# A helical minibinder against a DUF4194 protein

The starting design was an 85-residue minibinder with two helices, set against a DUF4194 domain-containing protein from Erysipelotrichales.

Target: MKVEQLDLKDREEFGRIVNILLAENCIYQYAKIRQFEKKERNADYVFIHDHWDCFEEYLRYAGWLLCRERSSYMGMIYLVNEREDCSCRYRLTKLETQLLLILRNYYEEKMLELDASLTIRISVNELLQLLVDVHAMVSVRPSMQYIHAALQSLQRLNILQKYTQGDEELIWVLPYITCVLTPKRVEEILRKLRNEEGEEDDEAEENAAGQLAVLREDDPEL

Starting binder: SELEKLKKELEKEMKENDEGTKKFKQGYQIKKKAIENADGILSEKEKAKLLSELLKASLTVVHMMNKLSLDFLDAIFEVEEKMKQ

Predicted complex (target, then binder):
Amino acid sequence: MKVEQLDLKDREEFGRIVNILLAENCIYQYAKIRQFEKKERNADYVFIHDHWDCFEEYLRYAGWLLCRERSSYMGMIYLVNEREDCSCRYRLTKLETQLLLILRNYYEEKMLELDASLTIRISVNELLQLLVDVHAMVSVRPSMQYIHAALQSLQRLNILQKYTQGDEELIWVLPYITCVLTPKRVEEILRKLRNEEGEEDDEAEENAAGQLAVLREDDPEL
Amino acid sequence: SELEKLKKELEKEMKENDEGTKKFKQGYQIKKKAIENADGILSEKEKAKLLSELLKASLTVVHMMNKLSLDFLDAIFEVEEKMKQ
Repeated sequence: MKVEQLDLKDREEFGRIVNILLAENCIYQYAKIRQFEKKERNADYVFIHDHWDCFEEYLRYAGWLLCRERSSYMGMIYLVNEREDCSCRYRLTKLETQLLLILRNYYEEKMLELDASLTIRISVNELLQLLVDVHAMVSVRPSMQYIHAALQSLQRLNILQKYTQGDEELIWVLPYITCVLTPKRVEEILRKLRNEEGEEDDEAEENAAGQLAVLREDDPEL
Repeated sequence: SELEKLKKELEKEMKENDEGTKKFKQGYQIKKKAIENADGILSEKEKAKLLSELLKASLTVVHMMNKLSLDFLDAIFEVEEKMKQ
């Protein structure tokens, strides 16, 4: 079914939801995470599901692939841009990309842990330890100004949310992080990081690539 | 009513699936720890390979269990809509 075949009310709703997708990249199916707690089904998600062909066709003309993911605990519909090497205003910096890869790996490891909470969190200080010490993705510790700017950019893309608890800065890592990058894009980023950092960072990049390759194979139906 | 009985059955099955997911994660942690503690039996290269394979296989299972949980929730919402008729 094409967009012009929708009645006026549905066409207005289509336009509203397209703008949400383009601004936020991701729409979750269920608002509450715990399995037996009362959950609200997202009406915008339902509308996209019921009019999938309309959204898919329209967004494809704009260079976006409409994707559905249901192996997270929330379910989601999200967009992937096929022109990732295009010089546009929303390209991630090297630091933002490095943090994204570390947080994605952290999210998947935490998803397998025995945690009563479904909220996956990491402190800013722990994230720095992963970046500098554990994965050794940088030879020089970035300033906190650059770290906060990078986290702000990821927050604007709905990948994470920063907050403060007591005297700690914490990061809530959102499920969308598992779907932000295609397997092809992840491979390209890891190759680029190996070439830029030289031999001193090779072990960290190989470790990250191994974990990201595992995630790639868990999403064959996109 | 029959719809209320069906809804209760679906909620029970969803809860059982979620408990199965939790038990599966417990098994993963035990296997991960066993590999990490296998000093003198496994080299660090062998440990890294086995941990990567375990992570990949375990994520696949948890992803399937999560999808099944969402399928139960979808069905519960469909039953609830029919109960309004």

Helix 2 made most of the contacts, running from the target's Glu108 and Leu112, past the loop spanning Arg70 to Met74, to Tyr30 and Arg41. Helix 1 leaned on the target's Phe36, Met111, Leu112 and Leu114. All structures and binding effects here are computed estimates, and none was measured.

Each mutant was made from the current lead, initially the starting design, and compared with it.

## Contacts along both helices

The first mutant changed Lys25 to Gly and Lys67 to Met. Predicted binding was far weaker. Lys25 had hydrogen-bonded to the backbone of target Met111 and lain against Leu112, while Lys67 had rested on target Arg70. The mutant had no reliable placement on the target. Glycine removes the side chain and can destabilize a helix, but either mutation could have been responsible.

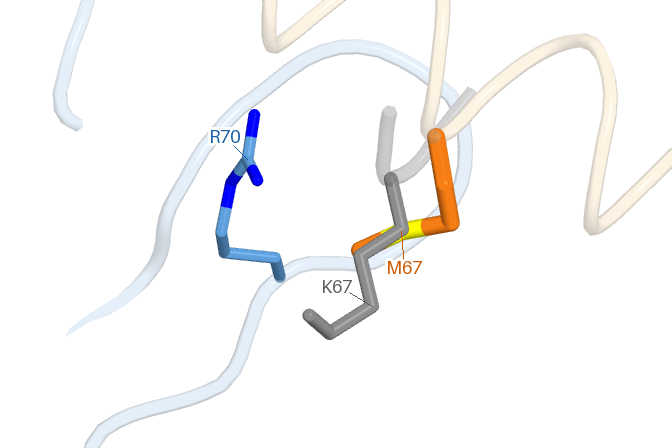
Lys67 to Met beside target Arg70, with the old side chain gray, the new one orange and target residues blue. Each close-up shows one of several predicted models, with close polar atoms joined by dashes; the text goes by what most predictions agree on, which may be fewer bonds.

Changing His63 to Phe left the modelled interaction about the same. Both rings lay against target Ser71, suggesting that histidine's polar atoms added little. Binder Asn66 lost its packing against target Ser72.

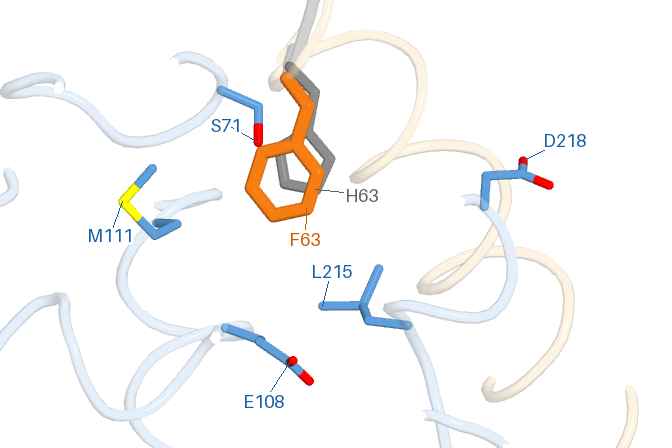
His63 to Phe, with target Ser71, Glu108 and Met111.

With Asp18 to Thr and Gln26 to Leu, the design was expected to be a much weaker binder. Asp18 had only grazed target Phe36, and Gln26 had rested on target Leu114. No trustworthy complex emerged. Leucine would seem a natural neighbor for another leucine, so the old contacts offered little explanation.

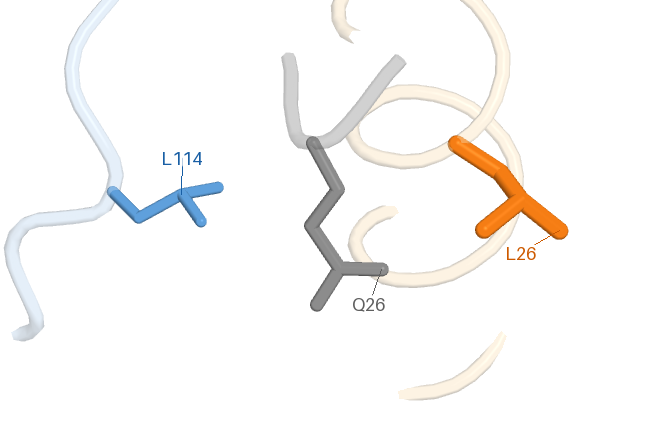
Gln26 to Leu near target Leu114, with the mutant overlaid on the earlier pose.

Lys15 to Met, combined with Phe77 to Leu, also made predicted binding far weaker. Lys15 had touched target Phe36, and Phe77 had covered target Tyr30 and Arg41. The mutant's position was too uncertain to assign contacts. Leucine lacks the flat face that suits tyrosine and arginine neighbors, which may have mattered, though neither mutation was tested alone.

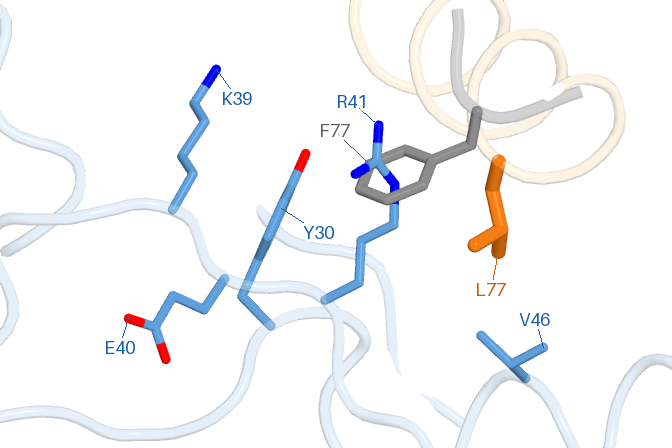
Phe77 to Leu, with target Tyr30, Lys39, Glu40 and Arg41.

## The early turns of helix 2

Mutating Ser52 to Gln made no appreciable difference to predicted binding. Serine had brushed target Gly210 and Val214, and the longer glutamine found no lasting partner.

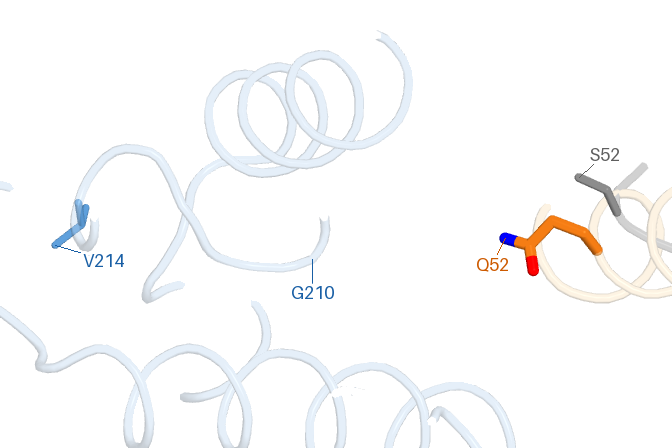
Ser52 to Gln near target Gly210 and Val214.

The Thr60 to His mutant was about level with the current lead by the score. Threonine had made no consistent contact, whereas histidine reached Leu222, the target's last residue. That acidic tail may be too mobile to reward an extra contact.

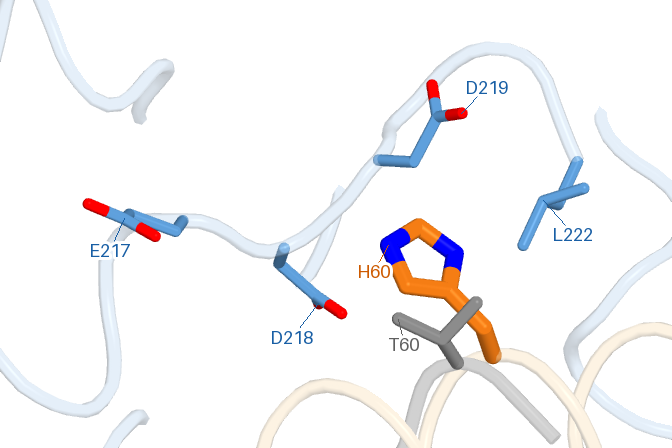
Thr60 to His, with target Glu217, Asp218, Asp219 and Leu222.

When Leu55 was changed to Lys, the modelled interaction got stronger. Leucine had only skimmed target Leu112 and Gln211. Lysine hydrogen-bonded to target Asn105, lay along Glu108 and formed a salt bridge with it. A long, positive side chain apparently suited this acidic helix surface, even though binder Asn66 lost its packing against target Ser72. This mutant became the current lead.

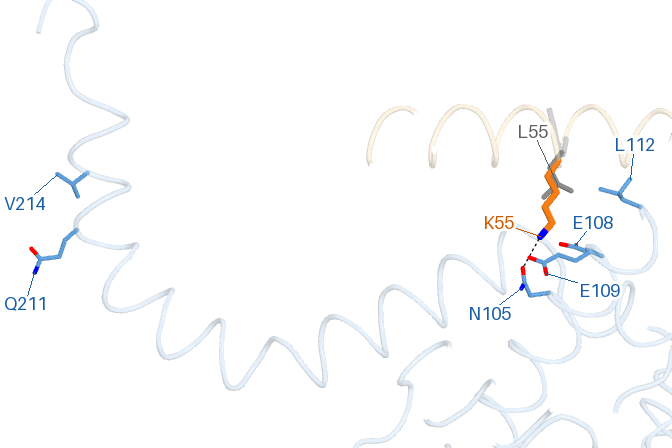
Leu55 to Lys, with target Asn105, Glu108, Glu109 and Leu112.

## The middle of helix 2 and the target's Arg70 loop

The mutant pairing Asn66 to Val with Leu70 to Tyr was far inferior by the score. Asn66 had hydrogen-bonded to the backbone of target Ser71, which valine's side chain cannot do. Leu70 had nestled among target Tyr30, Arg70 and Met74. The binder shifted, leaving valine just brushing target Met111 and tyrosine against target Ser72, Tyr73 and Leu118. Binder Asp71 also lost its salt bridge to target Arg70. The missing hydrogen bond, the bulkier ring or both may have displaced the helix.

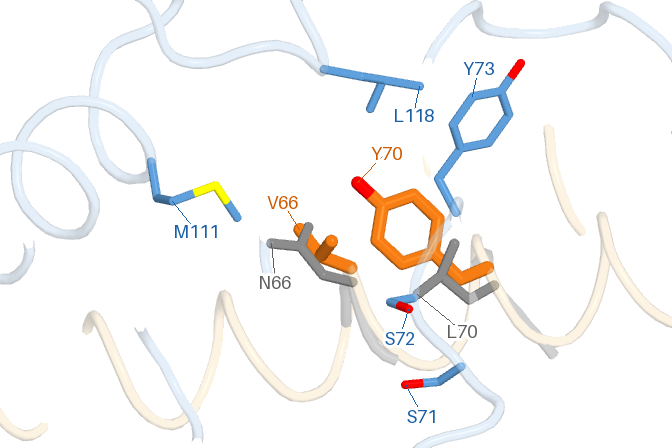
Asn66 to Val and Leu70 to Tyr near target Ser71, Ser72, Tyr73, Met111 and Leu118, with the old binder overlaid on the new pose.

Replacing Met64 with Gly left predicted binding essentially unchanged. Neither residue made a lasting contact with the target. Binder Gln29 lost its hydrogen bond to the backbone of target Leu112, at no evident cost.

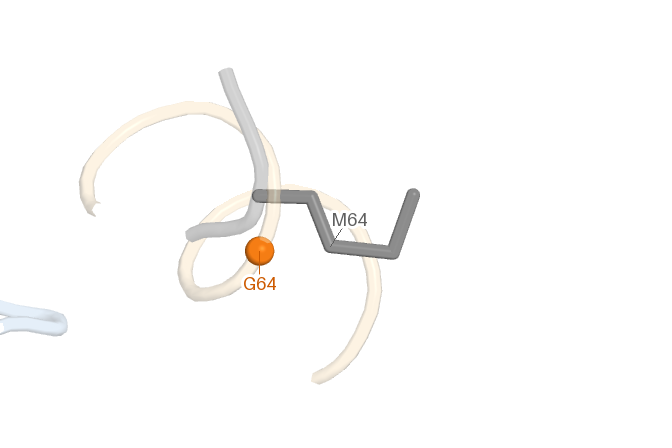
Met64 to Gly, with no target residue near enough to draw.

The mutant carrying His63 to Gly and Ser69 to Asn was expected to be a stronger binder. Histidine had rested on target Ser71, whereas glycine barely met Arg70 and Ser71. Asn69 grazed target Lys39, where serine had had no steady partner. The new packing appeared elsewhere: binder Asn66 settled against target Ser71 and Ser72, and binder Phe77 reached target Glu40. Removing the ring may have let the helix sit more snugly, but the two mutations were not separated. Both joined Lys55 in the current lead.

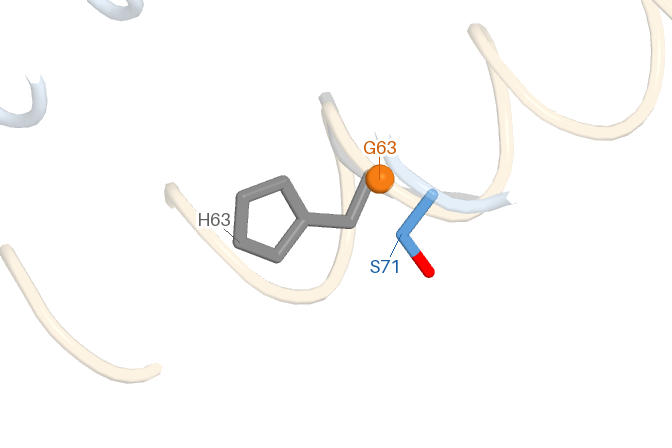
His63 to Gly beside target Ser71.

Changing Gly63 to Leu along with Asp74 to Trp made the modelled interaction much weaker. Asp74 had hydrogen-bonded to target Gln29 and Tyr30 and formed a salt bridge with target Arg70. Tryptophan kept none of this and only grazed target Arg41. Leu63 lay against target Ser71 and Met111, the binder shifted, and the packing just gained by Asn66 and Phe77 disappeared. Since position 63 had accommodated large rings earlier, losing the aspartate's network was the likelier cause, though this remained an inference.

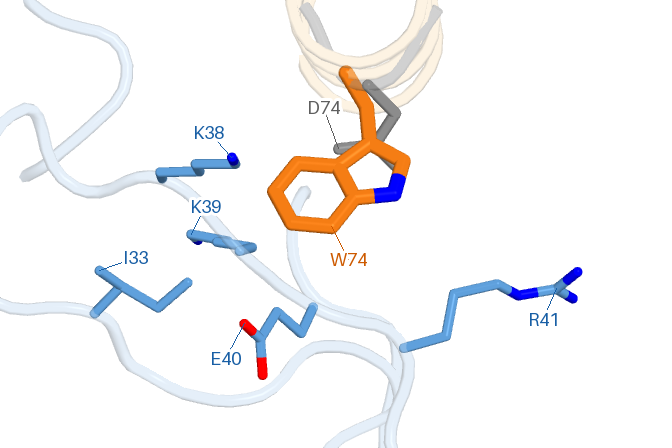
Asp74 to Trp near target Lys39, Glu40 and Arg41, with the old binder overlaid on the new pose.

## Around target Arg41 and Leu112

For Glu78 to Ala, predicted binding held about steady. The salt bridge from Glu78 to target Arg41 vanished, and binder Phe77 lost touch with target Glu40. However, binder Glu81, one helical turn along, paired with Arg41 instead and probably compensated.

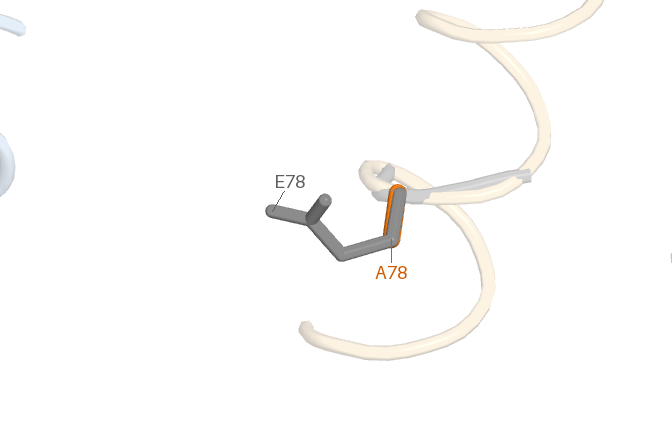
Glu78 to Ala, with the old binder overlaid on the new pose and no target residue within drawing range.

Tyr28 to His together with Glu81 to Asp gave a design comparable by the score. Histidine rested on target Leu112 as tyrosine had. Glu81 had barely reached target Arg41, but Asp81 formed a salt bridge with it while binder Glu78 let go. Once again, one acid seemed to stand in for another.

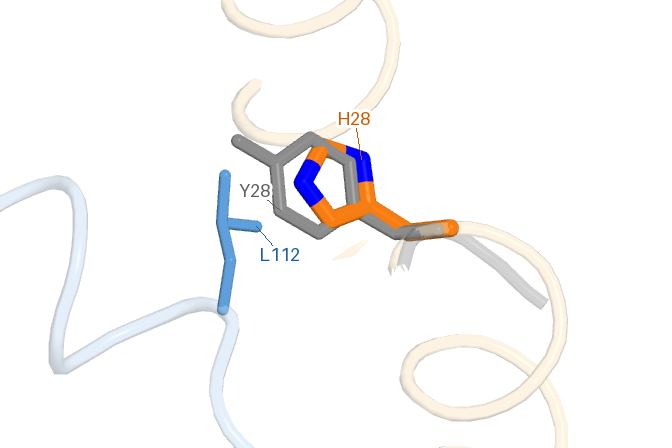
Tyr28 to His beside target Leu112, with the old binder overlaid on the new pose.

## Across the interface, from target Leu114 to Arg41

With Lys25 to Glu and Leu70 to Glu, predicted binding became far weaker. Lys25 had bonded to the backbone of target Met111 and touched Leu112 and Leu114, while Leu70 had sat among target Tyr30, Arg70 and Met74. The mutant could not be placed with confidence. Glutamate cannot donate lysine's hydrogen bond, and burying its charge in leucine's place would be costly, so either mutation might have done the damage.

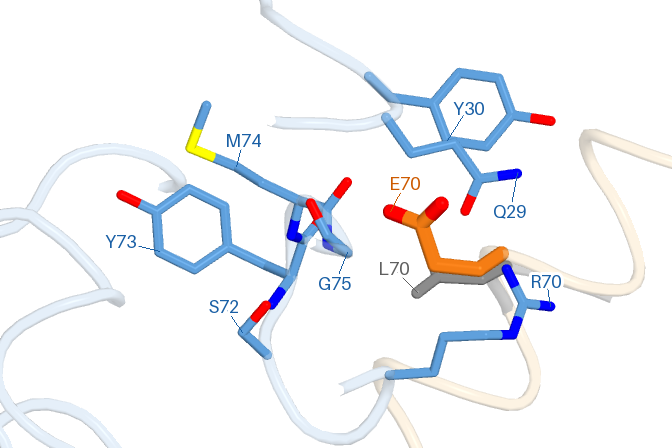
Leu70 to Glu among target Tyr30, Arg70 and Met74, with the mutant overlaid on the earlier pose.

Mutating Lys22 to Glu and Lys55 to Arg left the modelled interaction much as it was. Arg55 kept lysine's hydrogen bond to target Asn105 and its salt bridges, which in the current lead reached both Glu108 and Glu109, and added packing on Glu109 and Leu112. Lys22 had skimmed target Leu114, whereas Glu22 bonded to the backbone of target Asp115 but sat near its negative charge. Gains and repulsion may have cancelled, or both may have been small.

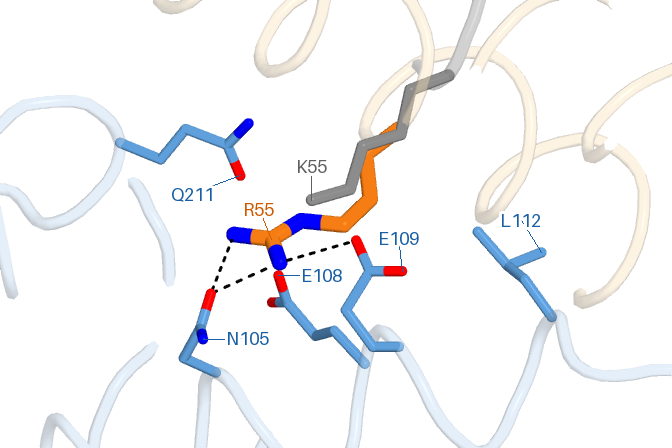
Lys55 to Arg, with target Asn105, Glu108, Glu109 and Leu112.

The Leu70 to His mutant was expected to be a weaker binder. Histidine kept leucine's contacts with target Tyr30, Arg70 and Met74, and added packing on Tyr73 and a hydrogen bond to the backbone of Ser72. Yet binder Asp74 lost a backbone hydrogen bond with target Tyr30. Extra contacts did not amount to a better fit. This site seemed to prefer a compact nonpolar side chain, consistent with the paired mutants that put tyrosine or glutamate here.

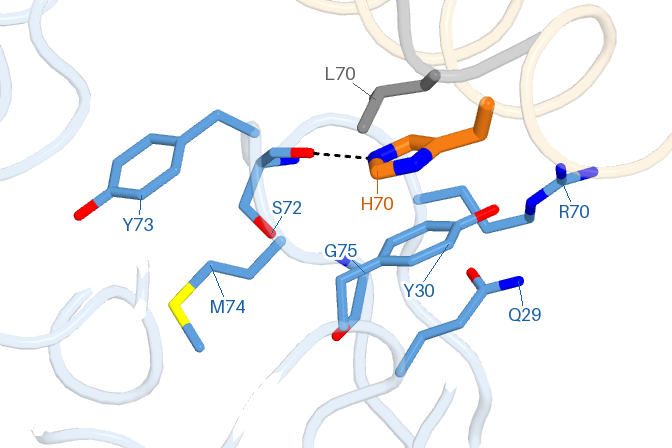
Leu70 to His, with target Tyr30, Arg70, Ser72, Tyr73 and Met74.

Changing Glu78 to Ser had little effect on predicted binding. Like alanine, serine made no steady contact, binder Phe77 lost its touch on target Glu40, and binder Glu81 took over the salt bridge to target Arg41.

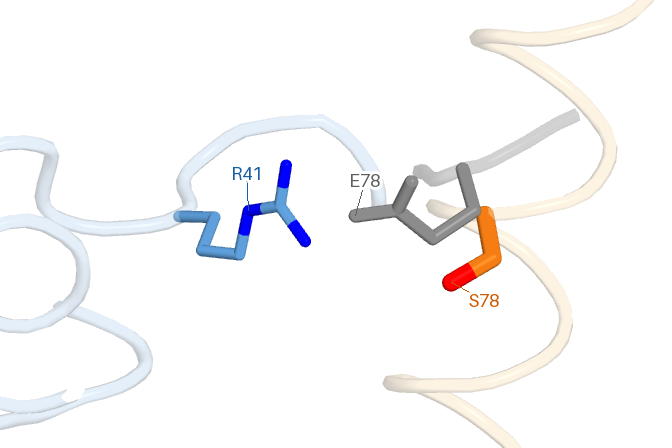
Glu78 to Ser near target Arg41.

## What this target wants from a binder

The best design carried Leu55 to Lys, His63 to Gly and Ser69 to Asn. Its predicted binding was far stronger than that of the starting design, and its interface was modelled with confidence.

Final binder: SELEKLKKELEKEMKENDEGTKKFKQGYQIKKKAIENADGILSEKEKAKLLSELKKASLTVVGMMNKLNLDFLDAIFEVEEKMKQ

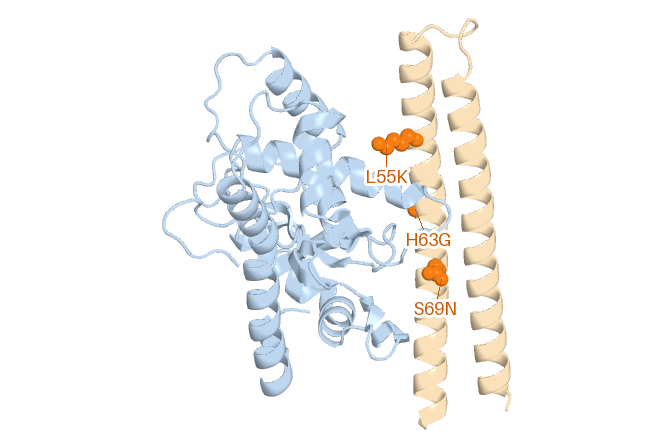
The whole final complex, with the target pale blue, the binder pale orange and the mutated side chains as orange spheres.

The predictions favored a long, positive side chain at binder position 55, facing target Asn105, Glu108 and Glu109. Lysine there was the only gain traced to a single mutation, and arginine appeared compatible. Against target Tyr30, Arg70 and Met74, they favored leucine at binder position 70. Glycine at 63 and asparagine at 69 were favored as a pair.

Other binder residues looked worth keeping, although the evidence came from double mutants: Lys25 and Asn66 as hydrogen-bond donors to the target's backbone, Asp74 as a small acid linking target Gln29, Tyr30 and Arg70, and Phe77 as an aromatic face over target Tyr30 and Arg41. An acid at either 78 or 81 seemed enough for target Arg41, and positions 52, 60 and 64 tolerated the changes tried.

The predictions argued against polar or bulky replacements for binder Leu70 and against giving up the polar anchors. Reaching for the target's tail brought no predicted benefit.